Sequence changes in a minibinder against a NifU C-terminal domain protein

The binder covered a surface of helices and adjoining loops, part nonpolar and part acidic, on the NIF system FeS cluster assembly NifU C-terminal domain-containing protein from the Parcubacteria group. All structures and binding effects described here were predicted by computation, and none was measured.

Target sequence: MSRSQAEIEADIKKALTERIAPMLAVHRGGAEMVSFDHETGILMIRFLGTCVGCPMSTLTLKAGVEQELLDAVPEIQEVRAEGVEEEDLEFIGEE

Starting binder, 94 residues: HKLRVFKEFLEDFERVIESFAKDPSSPTVYYELEMALGFLKLFLRKNASRMKPEHVEAIRRIIEMLERGDLTAEDLEEMLRILEDVYEDLARRR

In the starting model, binder helix 2 lay across target P22 to H27 and L61 to L70. Helix 1 met target P55 to T60, and several binder segments gathered around the target's tail at L89 to I92. Each mutant was made from the best design so far, called the parent. Changed positions always belong to the binder.

(1) The predicted binding call for Y to F at position 31, L to A at position 90 and R to L at position 94 was essentially no change, and the parent was kept. Without its hydroxyl, the helix 2 ring at 31 stayed on target M23 but exchanged P22 and V26 for L24, H27, C54 and L61. Position 90 moved from target F91 to I92, and position 94 made no lasting contact in either form. One set of nonpolar contacts apparently substituted for another.

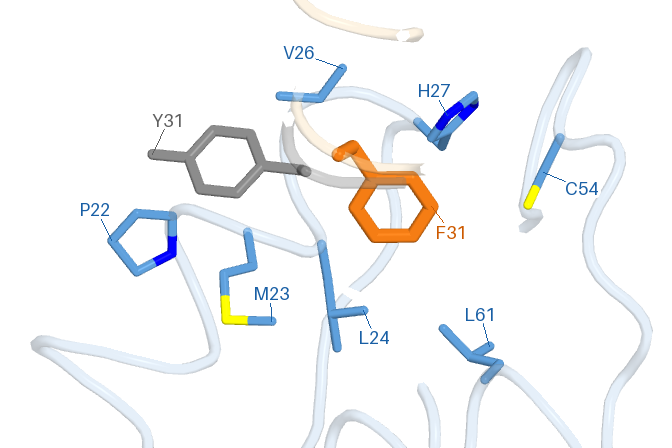
Y to F at position 31 near target M23, H27 and L61, with the old side chain gray, the new one orange and target residues blue. Only one of the repeated predictions is pictured each time, with dashes for its possible hydrogen bonds; the text goes by what most predictions agree on, which may be fewer bonds.

(2) The changes were R to V at position 4, E to Y at position 32 and L to D at position 42; the modelled hold on the target was looser. In the parent, these positions supplied a salt bridge to target E87, a hydrogen bond to target H27 and packing against target A63, E66 and L89, respectively. The mutant could not be placed reliably, so repulsion between the new aspartate and target E66 remained only a possibility.

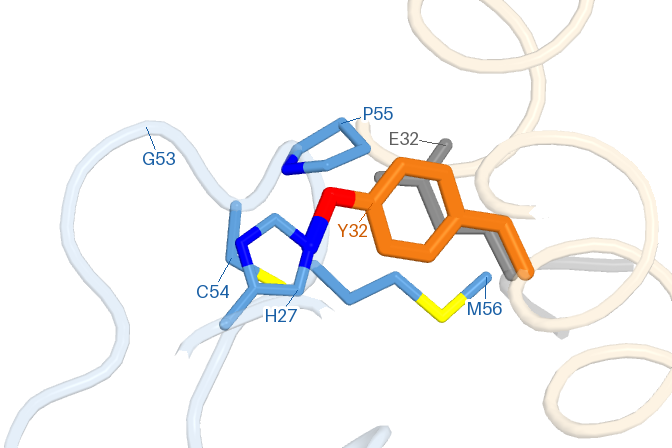
E to Y at position 32, with target H27, P55 and M56.

(3) Given G to N at position 38, the mutant was expected to surpass the parent in binding by a wide margin. The glycine, in helix 2, had only grazed target A63, G64 and Q67. Asparagine packed against target G64 and Q67 and hydrogen-bonded to both the G64 backbone and E68. Its small, neutral amide probably filled an unused space while satisfying the polar groups around it. This mutant became the parent.

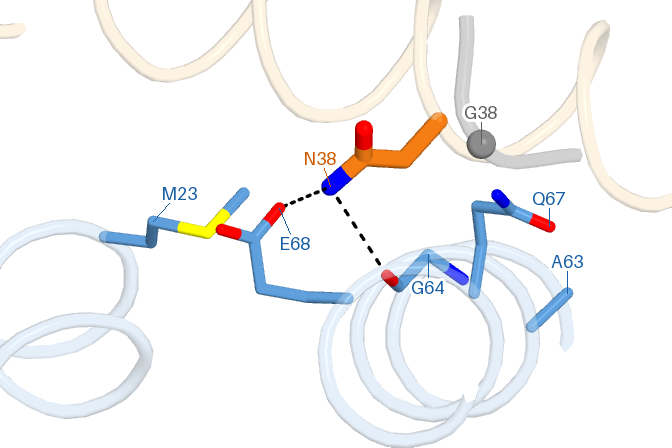
G to N at position 38, with target G64, Q67 and E68.

(4) Predicted affinity with N to R at position 47 showed no real departure from the parent, which was retained. At this helix 2 site, arginine moved a hydrogen bond from the backbone of target L89 to that of F91 and also reached I92. The longer side chain seemed to trade one grip on the tail for a comparable one.

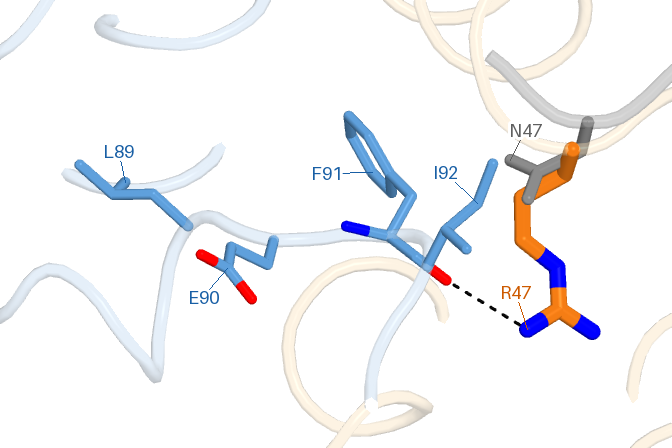
N to R at position 47, with target L89, F91 and I92.

(5) Together, R to N at position 15, E to D at position 32 and N to R at position 47 rendered the binder more potent in predicted binding, and all were carried forward. Binder N15 stayed against target P55 but lacked arginine's hydrogen bond to its backbone. The shorter acid at 32 kept the bond to target H27, and binder R47 rested on target I92. Binder L3, V5 and F39 gained contacts with the target's tail, which may have helped, although no single change could be credited.

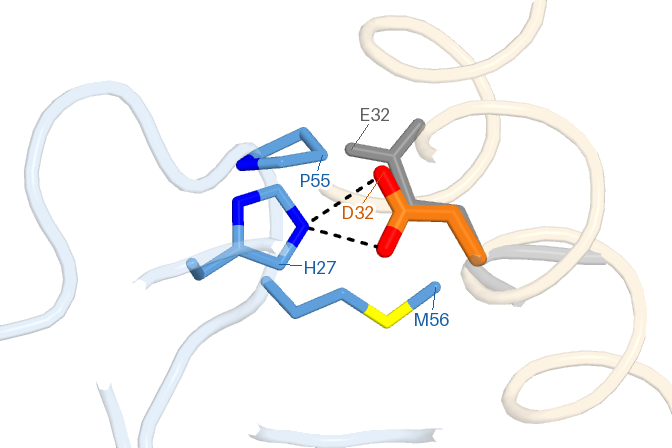
E to D at position 32, with target H27, P55 and M56.

(6) For F to M at position 9, the computed binding call was a large loss. Both side chains only brushed target T60, so direct contacts did not explain the result. Elsewhere, contacts of binder L3, R4 and D32 disappeared, including a salt bridge to target D88. The ring may have helped hold helix 1 in place.

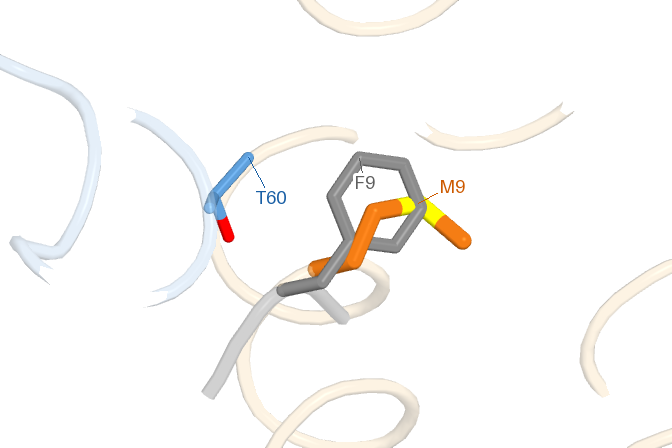
F to M at position 9, with target T60.

(7) With D to Y at position 32, E to W at position 34, R to Y at position 47 and L to I at position 90, the predicted hold was looser. Binder Y32 lacked the hydrogen bond to target H27, while binder W34 spread over target I20 and M23 and bonded to E68. Binder Y47 and I90 remained on the target's tail. Binder N38 lost its bond to the target G64 backbone, suggesting that the added bulk disturbed existing contacts.

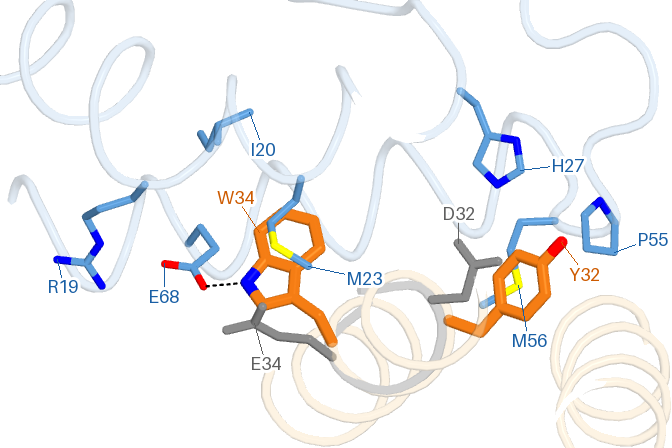
D to Y at position 32 and E to W at position 34, with target I20, M23, H27 and E68.

(8) Given E to Q at position 8, L to V at position 42, R to I at position 45 and R to H at position 47, binding was expected to fall far short of the parent's. Position 8 lost its hydrogen bond to target S57, and the smaller valine at 42 reached only target Q67. Isoleucine at 45 could not reproduce arginine's bond to target Q67 or salt bridge to D71. Position 47 shifted from target I92 to L89. The loss of polar anchors and thinner packing probably both contributed.

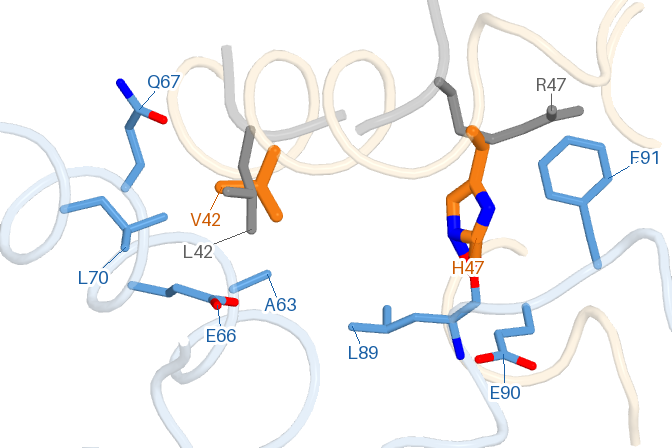
L to V at position 42 and R to H at position 47, with target E66, Q67, L89 and F91.

(9) Computed affinity with E to V at position 34, M to F at position 35, L to N at position 42 and K to P at position 46 showed a steep decline. Binder V34 scarcely reached target M23, binder F35 exchanged target M56 for L24 and V65, and binder N42 bonded to target E66. Proline at 46 removed a salt bridge to target E66 and packing on F91. Lacking a backbone NH, it may also have distorted helix 2.

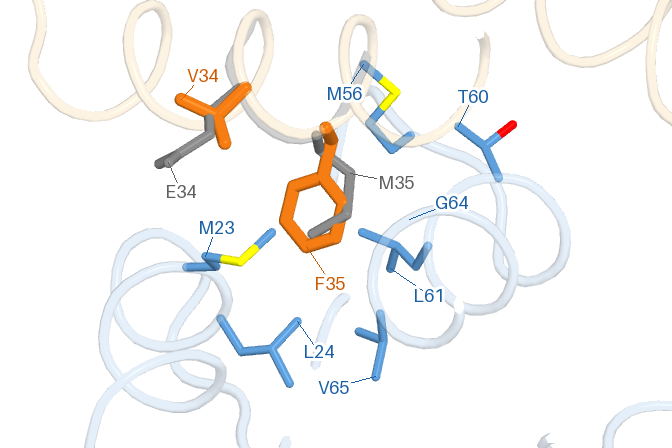
M to F at position 35 and E to V at position 34, with target M23, L24, L61 and V65.

(10) The combination of V to D at position 5, F to W at position 9, E to R at position 34 and N to D at position 38 rendered the design a weaker predicted binder. Position 5 lost target L89 and F91, although binder W9 packed against target T60 and binder R34 paired with target E68. Aspartate at 38 lost both of the amide's hydrogen bonds and set a negative charge beside target E68, a plausible cost of replacing a donor with an acid.

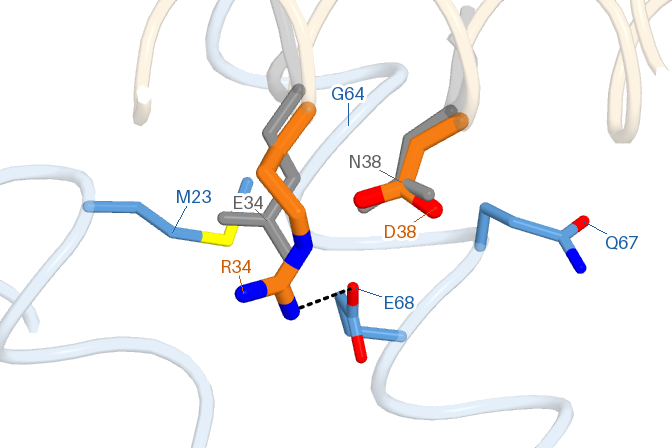
N to D at position 38 and E to R at position 34, with target G64, Q67 and E68.

(11) The predicted binding call for K to Q at position 2, V to Q at position 5, E to Q at position 8 and Y to F at position 31 was a loss. Binder Q2 had no stable partner, binder Q5 kept only target L59, and binder Q8 touched target S57 without hydrogen bonding. Binder F31 left target P22 and gained L24, H27 and L61. The whole binder also shifted on the target, which obscured the individual effects.

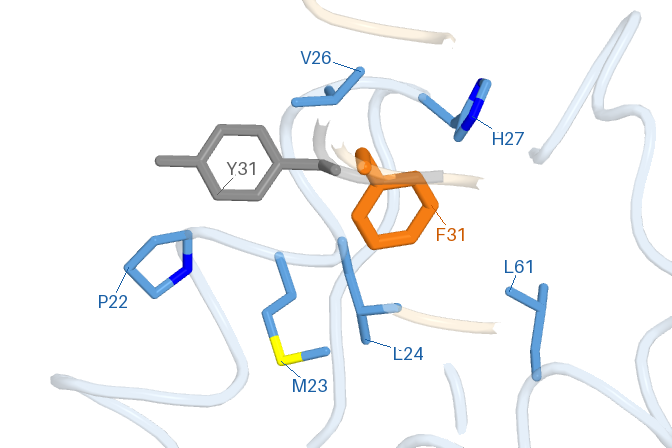
Y to F at position 31, with target P22, M23, L24, H27 and L61.

(12) The changes were H to S at position 1, V to A at position 5, A to G at position 48 and L to E at position 90; the modelled hold was tighter, and this mutant became the parent. Binder A5 kept target F91 but gave up L59 and L89. Binder S1 grazed target E95, while binder G48 and E90 had no lasting target contact. The changed residues' contacts offered little explanation, but binder T28 now met target V26 and binder R47 bonded to the target F91 backbone, suggesting an indirect benefit.

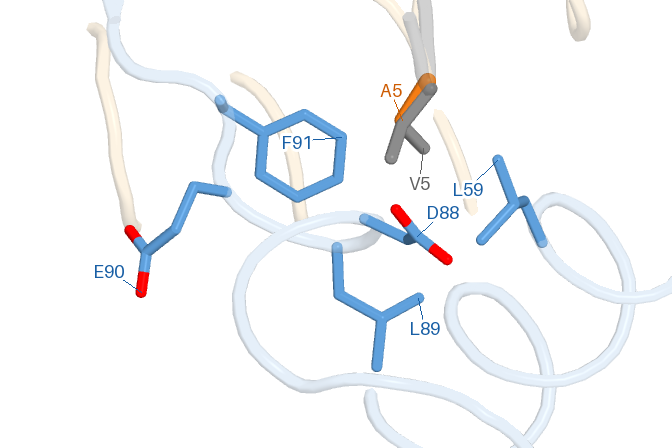
V to A at position 5, with target L59, L89 and F91.

(13) Given A to H at position 5, D to H at position 12, T to I at position 28 and R to M at position 45, the mutant was expected to bind far less well than the parent. No reliable placement emerged. In the parent, positions 5 and 28 touched target F91 and V26, binder D12 hydrogen-bonded to target S57 and T60, and binder R45 paired with target D71. Removing both charged anchors was a plausible cause.

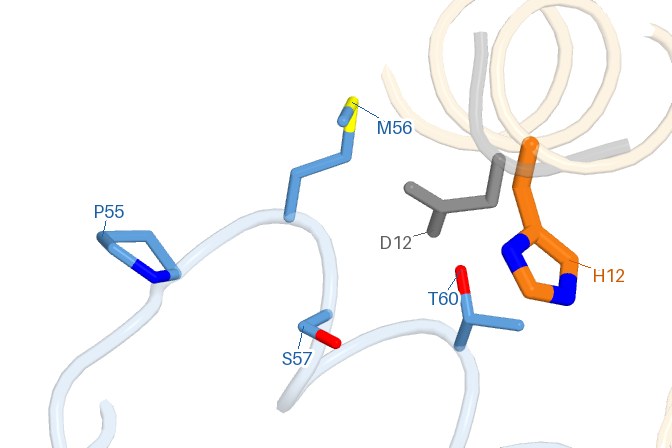
D to H at position 12, with target M56, S57 and T60.

(14) Predicted affinity with L to N at position 42 stayed about level with the parent's, and the change was not kept. Asparagine gave up leucine's contact with target F91 but added hydrogen bonds to target E66 and Q67, which apparently compensated. This suggested that the same change was not, by itself, behind the decline of mutant 9.

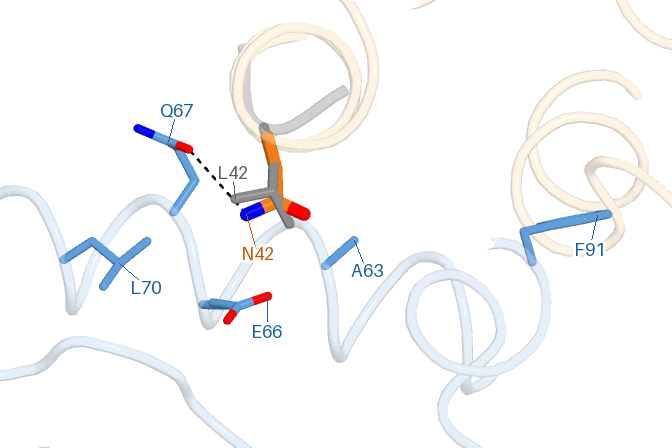
L to N at position 42, with target E66, Q67 and F91.

(15) Together, D to N at position 12, F to M at position 39 and R to L at position 45 rendered the binder much less potent in predicted binding. Binder N12 kept a hydrogen bond to target T60 and gained one to the P55 backbone, but lost both to S57. Binder M39 no longer reached target T60, and binder L45 could not pair with target D71. As in mutant 13, positions 12 and 45 changed together, so their effects could not be separated.

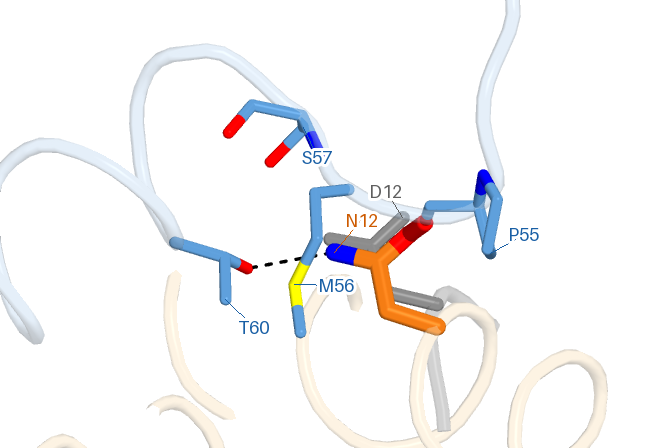
D to N at position 12, with target P55, S57 and T60.

(16) For T to A at position 28, the computed binding call was no appreciable change, and the parent stood. Both residues, early in helix 2, lay against target V26, so the threonine hydroxyl appeared dispensable.

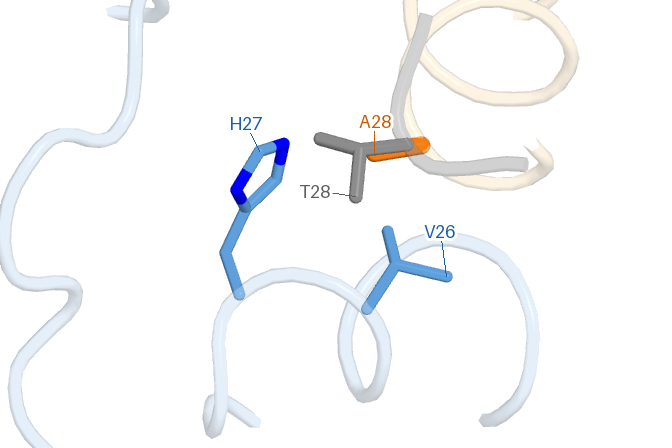
T to A at position 28, with target V26 and H27.

(17) With L to F at position 42, the predicted hold was neither clearly tighter nor looser, and leucine was retained. The ring preserved leucine's contacts and added target L70. Binder K46 lost its salt bridge to target E66, while two like-charge approaches also disappeared, so gains and losses may have cancelled.

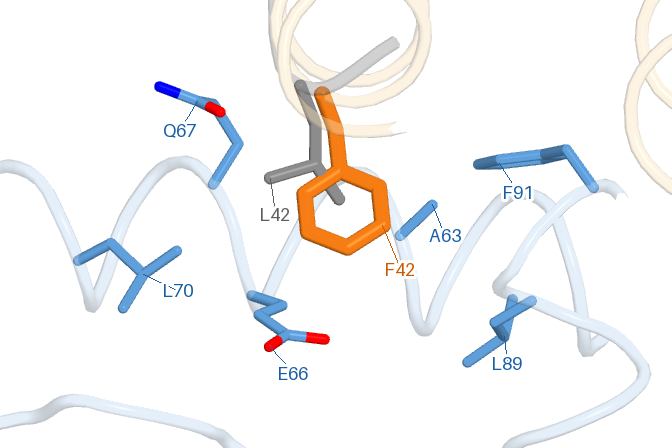
L to F at position 42, with target E66, Q67, L70 and F91.

(18) Given L to Q at position 3, D to P at position 32 and R to D at position 47, binding was expected to fall short of the parent's. Position 3 moved from target F91 to L59, proline at 32 could not hydrogen-bond to target H27, and aspartate at 47 lost the bond to the target F91 backbone. New backbone pairing between helix 1 and the target's tail apparently did not compensate.

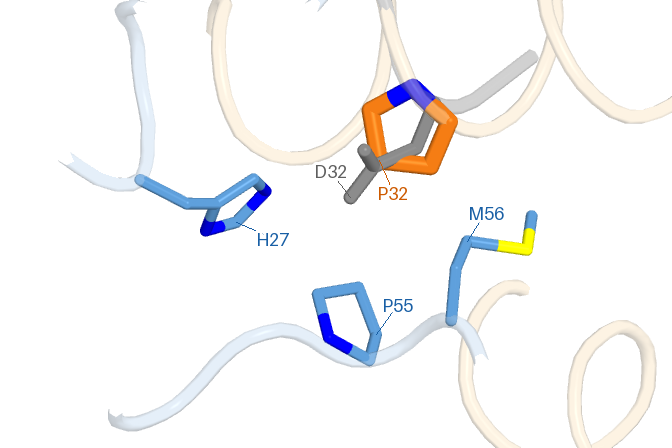
D to P at position 32, with target H27, P55 and M56.

The best design was mutant 12, predicted to bind far better than the starting binder. Its accumulated changes gave it S1, A5, N15, D32, N38, R47, G48 and E90.

Final binder: SKLRAFKEFLEDFENVIESFAKDPSSPTVYYDLEMALNFLKLFLRKRGSRMKPEHVEAIRRIIEMLERGDLTAEDLEEMLRILEDVYEDEARRR

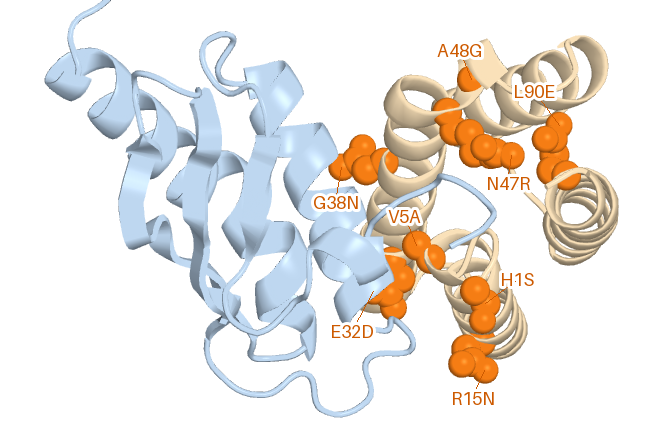
The final complex, with the target pale blue, the binder pale orange and side chains that differ from the start as orange spheres.

The predictions most clearly favored a neutral amide at binder position 38, able to donate hydrogen bonds to target G64 and E68. They also favored phenylalanine over methionine at position 9, despite its scant target contact. Evidence from combined changes, and therefore less certain, supported aspartate at 12 for target S57 and T60, an acid at 32 for target H27, and arginine at 45 for target D71.

Around these anchors, the favored design placed binder Y31 and M35 on the nonpolar patch at target M23, and binder L3, A5, F39 and F43 around target F91. Position 42 tolerated leucine, asparagine or phenylalanine, position 28 threonine or alanine, and position 47 asparagine or arginine. The predictions disfavored combinations that put acids at 38 or 42 near the target's glutamates, introduced proline into helix 2, placed large aromatics at 32 and 34, or removed the charges at 12 and 45.